Designing a minibinder against DivK

A leucine on one helix of DivK, the polar-differentiation response regulator from Pseudoalteromonas, offers its nonpolar side chain to a binder. Beside it lie a valine and an isoleucine, with lysines and a proline-bearing loop completing the site.

Target sequence: MCEEQTITPPDLNHLSILIAEDNALNTVIIKAMMEATNATLHFVTNGADAVEQFTALSPDLILMDIQIPKMDGMEACRRIKSENADVPIIAITANMMKNDVLNYHRIGFNSHIAKPIDKNVLYKTLKGFVDNSNVLDD

Starting binder, 66 residues: NADDYSEEELKEILRRGEALGRRMKAEGKIKSDNAVDLVAQYYAEAFAKIPDEAEAERLMEERFAQ

The two are predicted to dock like this:
């Protein structure tokens, strides 16, 4: 890829990643981008299933759409962090207002990615967690 | 909305958006493969809301073209 900003997908073949997304289009988009990383991917469509699959799978990282039905992503993040504060959880959201971002951090999200998903931002964010182990404290 | 489409239909809609993005890149209206990916996503979102190819394309031209 020859452009002004070049970000290659990180090689994550050693990681399992849990992805919570109920929107079919976003799921297709995320799946396509994450396939290039070679990570093992697990998809759920709501927050309750995210909590259940976190317990069952012990994923290395979680991508969580904030706006999922039933148990929303905020509550799912809170529940997961109460069980394992060290697992990185990255929020995926259409709402990037400053107050919302501060609230994601307060809930326990380790980072956030705006929709529509910028592939370079996604890969840069993922590289940050791989380079710094499973959890970023700051 | 996207819920009304199968996975295969959504892939086709994304492919159409990607083709539009590649065309816009070839025309110099956008400059990177990453921008092509963004055009594809915005196109697919617009089409899923209102399935009108011409309108979705017009919106991408308006949003991304210089």
């Amino acid at each position: 890829m020859c452009e002004e900003q070049t970000i290659t997908p990180p090689d994550l073949n050693h990681l399992s990643i849990l992805i919570a997304e109920d929107n079919a289009l976003n799921t297709v988009i995320i799946k396509a981008m994450m396939e290039a990383t070679n990570a093992t991917l697990h998809f759920v469509t709501n927050g309750a299933d995210a909590v259940e699959q976190f317990t069952a799978l012990s994923p290395d990282l979680i991508l969580m759409d904030i706006q999922i039905p039933k148990m929303d992503g905020m509550e799912a993040c809170r529940r997961i962090k109460s069980e394992n504060a060290d697992v990185p959880i990255i929020a995926i959201t259409a709402n990037m207002m400053k107050n919302d971002v501060l609230n994601y951090h307060r809930i326990g999200f380790n980072s956030h990615i705006a929709k529509p998903i910028d592939k370079n931002v996604l890969y840069k964010t993922l590289k940050g967690f791989v380079d710094n182990s499973n959890v970023l404290d700051d | 909305n996207a819920d009304d489409y199968s996975e295969e239909e959504l892939k086709e809609i994304l492919r159409r958006g990607e083709a539009l993005g590649r065309r816009m890149k070839a025309e110099g209206k956008i400059k990177s493969d990453n921008a092509v990916d963004l055009v594809a996503q915005y196109y697919a979102e617009a089409f899923a809301k209102i399935p009108d190819e011409a309108e979705a394309e017009r919106l991408m031209e308006e949003r991304f073209a210089q």

Every structure and every effect on binding here is computed, a judgement drawn from a predicted interface and not a measurement. Substitutions are always in the binder, and each trial is made on and compared with the running best, initially the starting design.

Trial 1: what does L14Q do in the binder's first helix? Result: it is expected to reduce affinity greatly. L14 lies against the target's L25, V28 and I29, whereas the glutamine variant cannot be placed reliably. A polar amide probably suits this nonpolar patch poorly.

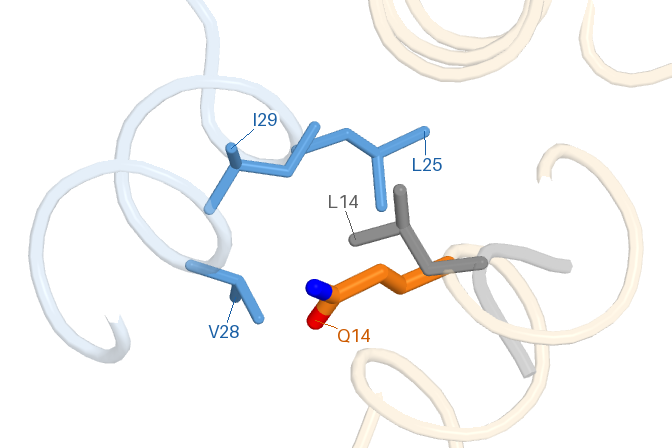
L14Q beside target L25, V28 and I29, with the old side chain gray, the new one orange and target residues blue. Each close-up shows one of several predicted models, with close polar atoms joined by dashes; the description keeps to bonds found in a majority of the models.

Trial 2: what follows from F47Y in the second helix? Result: affinity is expected to stay about the same. Neither ring makes lasting contact with the target, so the added hydroxyl has no partner there. Binder L38 picks up a contact with target P116, but the running best stands.

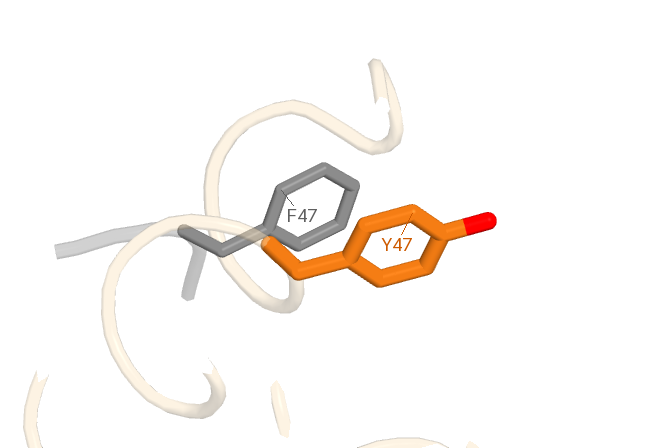
F47Y, with no target residue near enough to draw.

Trial 3: how does D37Q fare in the same helix? Result: no real change in affinity is expected, and D37 stays. The aspartate forms a salt bridge with target K119, while glutamine rests against K119 and M33. The new packing may offset the lost charge pair.

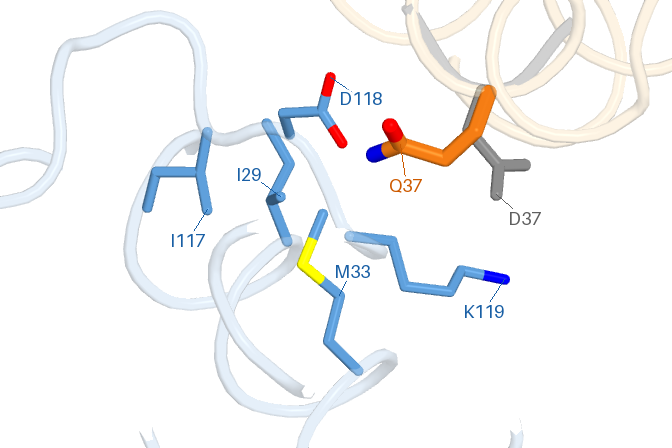
D37Q with target I29, M33, I117, D118 and K119.

Trial 4: what happens with E7Q, L10F and Q41P together? Result: the trio is expected to reduce affinity sharply. Beforehand, E7 pairs with target K31, L10 covers A24, L25 and V28, and Q41 touches I29 and hydrogen-bonds to the backbone of I117. Afterwards, no dependable binding arrangement emerges. Proline cannot supply that hydrogen bond and may distort the second helix, but the three effects cannot be separated.

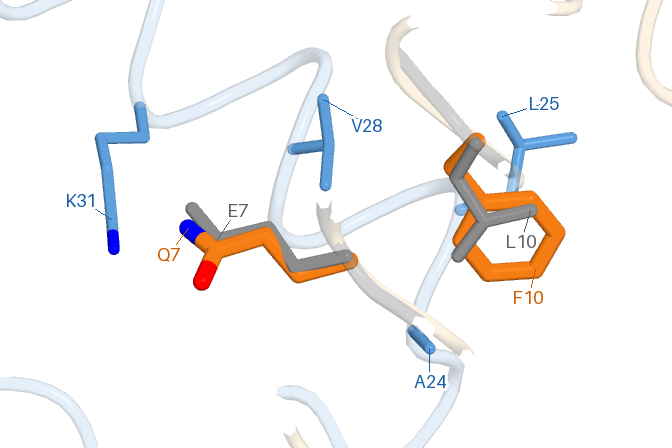
L10F and E7Q laid onto the earlier design's pose, with target A24, L25, V28 and K31.

Trial 5: what about L10I alone? Result: expected affinity is essentially unchanged, so L10 remains. Isoleucine meets the same target residues, A24, L25 and V28, and binder A2 settles against L25. The patch appears to accept either aliphatic shape.

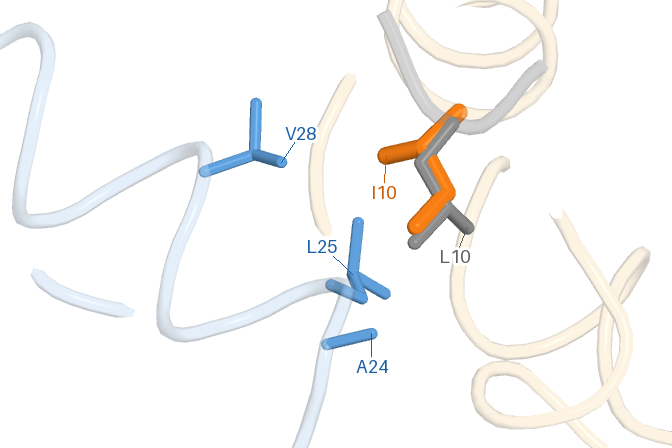
L10I against target A24, L25 and V28.

Trial 6: what does A2I do in the binder's opening loop? Result: it is expected to leave affinity much as it is, and is not kept. Alanine only grazes target A24 and L25, while isoleucine sits against both, and binder L38 again reaches P116. These added contacts bring no evident benefit.

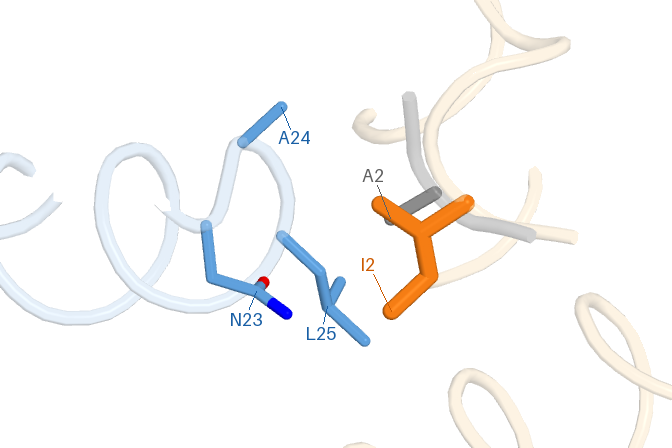
A2I near target N23, A24 and L25.

Trial 7: how do E8A, A35E and Y42Q fare as a set? Result: they are expected to enhance affinity, and all three enter the running best. Positions 8 and 35 have no stable target contact before or after, and glutamine at 42 lies against target P116 as tyrosine does. Binder L38 gains P116, while L14 loses V28. Since the L38 contact also appears in neutral trials, the contacts do not readily explain the gain, and no single substitution can take the credit.

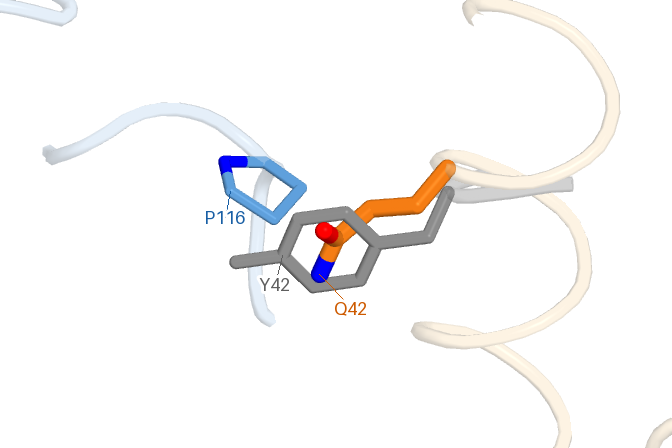
Y42Q beside target P116.

Trial 8: what comes of A2R? Result: little difference in affinity is expected, and A2 is retained. In the running best, alanine now rests on target L25, whereas arginine finds no consistent partner. With isoleucine also neutral, this loop position seems to matter little.

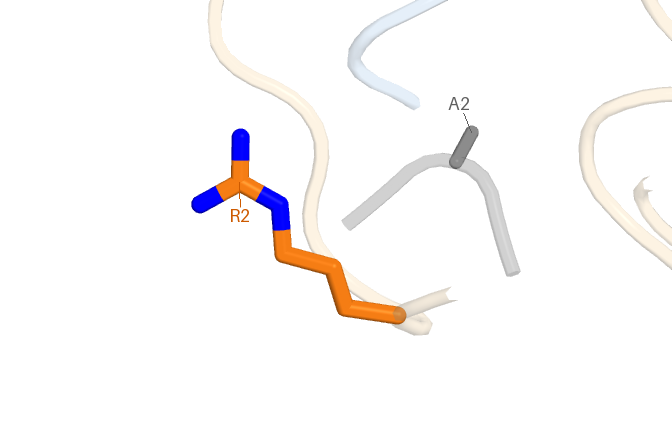
A2R with the old binder laid onto the new pose and no target residue close enough to show.

Trial 9: what is the effect of D3H, K11L and E45V? Result: this combination is expected to reduce affinity. Loop residue 3 loses its faint contact with target A24. Leucine at 11 and valine at 45 press on V28 and L25 respectively, which the charged originals only brush. Such nonpolar contacts look suitable, so the contacts leave the decline unexplained.

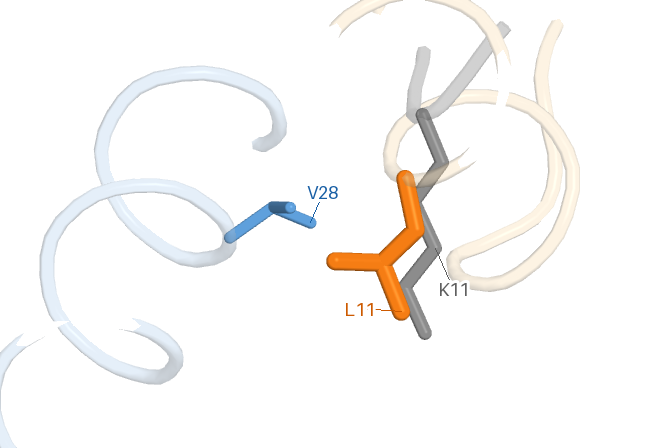
K11L next to target V28.

Trial 10: what do L38F, Q41E and E45Q do to the second helix's binding face? Result: a large drop in affinity is expected. In the running best, L38 contacts target P116, Q41 contacts I29 and P116 while hydrogen-bonding to the I117 backbone, and E45 skims L25. The variant has no trustworthy placement. Glutamate lacks glutamine's side-chain hydrogen-bond donor and phenylalanine may crowd the loop, though neither is tested alone.

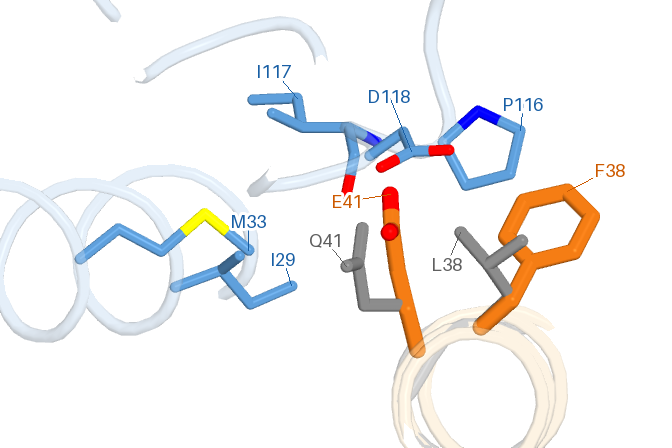
Q41E and L38F laid onto the earlier design's pose, with target I29, M33, P116, I117 and D118.

Trial 11: and Q41M, Q42W and E45L? Result: these are expected to reduce affinity severely. Q41 and Q42 normally flank target P116, with E45 at the edge of L25, but with the nonpolar replacements the binder's position becomes uncertain. Methionine, like proline and glutamate, cannot reproduce the amide at 41. That shared loss is suggestive, although each comes with other substitutions.

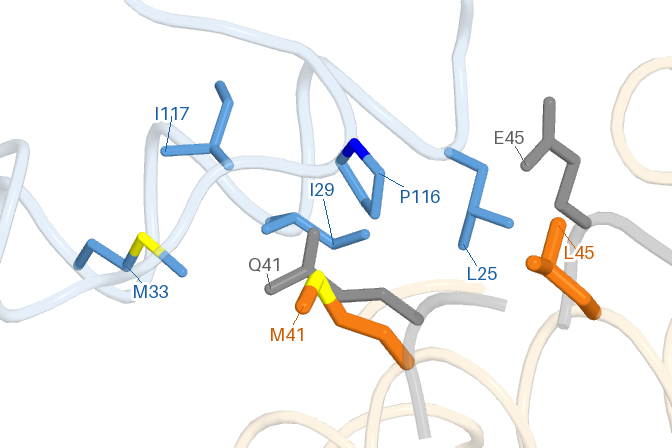
Q41M and E45L with target L25, I29, M33, P116 and I117.

Trial 12: how does L14Q behave in the present running best? Result: again, it is expected to reduce affinity greatly. Here L14 contacts target L25 and I29, and glutamine leaves the binder without a convincing docking position. The same outcome in two backgrounds supports a need for nonpolar character at 14.

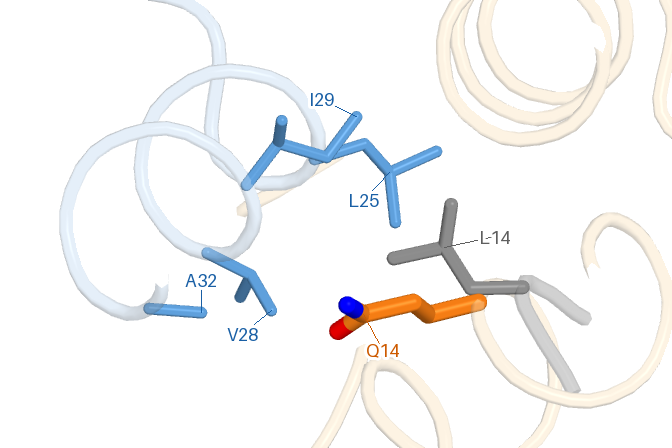
L14Q with target L25, V28, I29 and A32.

Trial 13: what does A48V do, further along the second helix? Result: this substitution is expected to enhance affinity and joins the running best. Alanine has no regular target contact, while valine just reaches L25. Binder L14 regains V28, and E45 now leans on L25. Valine's own contact is light, so its extra bulk may help by settling its neighbours around the nonpolar patch.

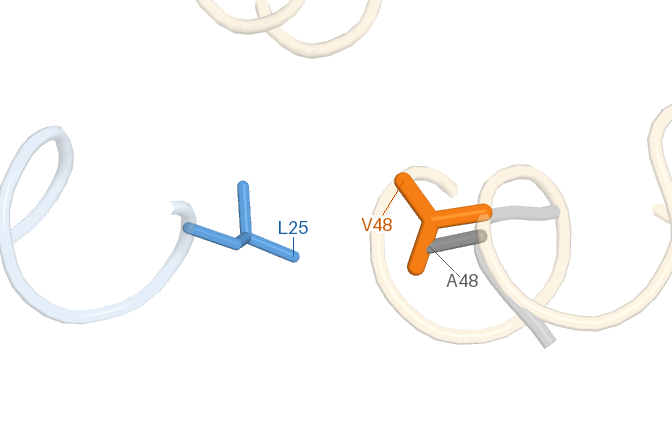
A48V near target L25.

Trial 14: what follows from K11P in the first helix? Result: affinity is expected to fall steeply. Both lysine and proline only graze target V28, but binder L14 loses its contact with that valine. Proline lacks the backbone NH that a helix uses for hydrogen bonding, so it probably disturbs the segment carrying L10 and L14.

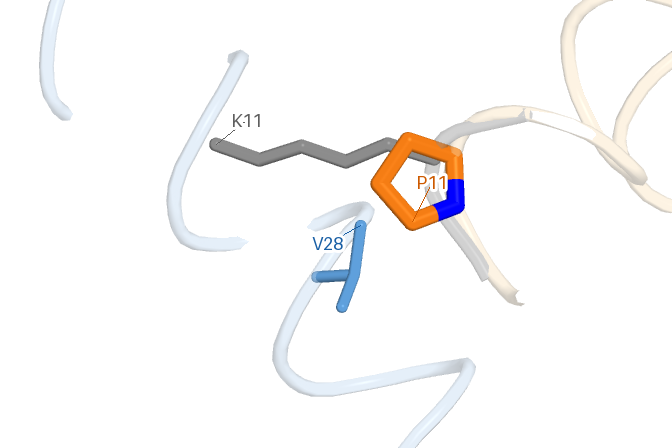
K11P beside target V28.

Trial 15: how does N34E fare in the second helix? Result: it is expected to reduce affinity. N34 hydrogen-bonds to target D118, whereas glutamate puts a negative charge next to that aspartate. Trading a hydrogen bond for repulsion is the likely cause.

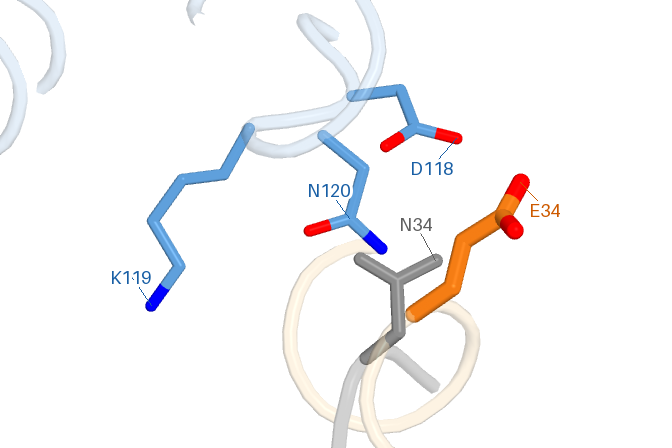
N34E with target D118, K119 and N120.

Trial 16: what happens with A8E, Q42Y and Y43F, the first two restoring starting residues? Result: lower affinity is expected. Positions 8 and 43 make no persistent target contact either way, and tyrosine at 42 still meets target P116. However, binder L14 loses V28 and E45 loses L25, hinting at a looser fit that cannot be assigned to one substitution.

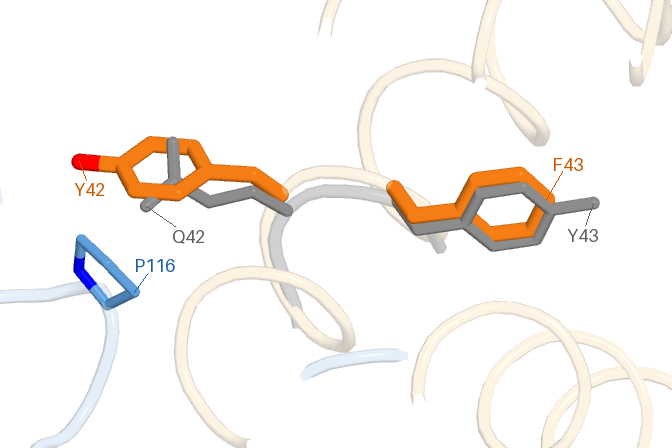
Q42Y and Y43F, with target P116.

The overall best is the design from trial 13, carrying E8A, A35E, Y42Q and A48V. Its interface is predicted with confidence, and it is expected to have much higher affinity than the start.

Final binder: NADDYSEAELKEILRRGEALGRRMKAEGKIKSDNEVDLVAQQYAEAFVKIPDEAEAERLMEERFAQ

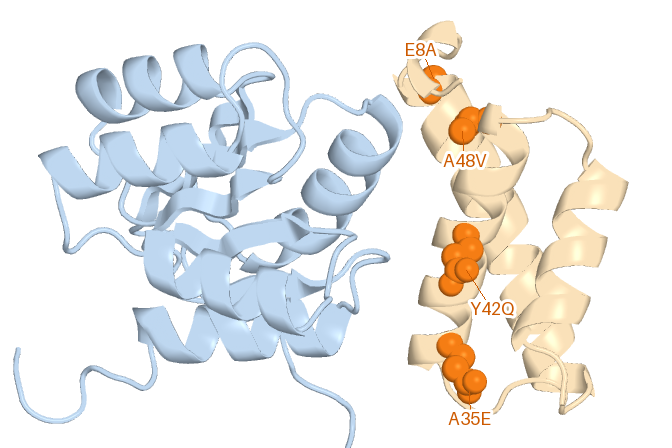
The final complex, with the target pale blue, the binder pale orange and side chains that differ from the start as orange spheres.

What, then, does this target want? The predictions favor aliphatic side chains over its A24, L25, V28 and I29 patch: leucine at binder position 14, and leucine or isoleucine at 10. A44 and E45 also border L25, and valine is preferred to alanine at 48. Along the target's loop, the favored design sets L38 and Q42 against P116 and uses amides for hydrogen bonds, Q41 to the I117 backbone and N34 to D118. The case for Q41 and Q42 rests on grouped substitutions, as does that for A8 and E35 away from the interface. E7 and D37 pair with target K31 and K119, although glutamine serves about equally at 37.

The predictions argue against glutamine at 14, an acid facing D118, proline at helical position 11 and, less certainly, losing the amide at 41. They also give no assurance that extra nonpolar contact at the rim improves a binder.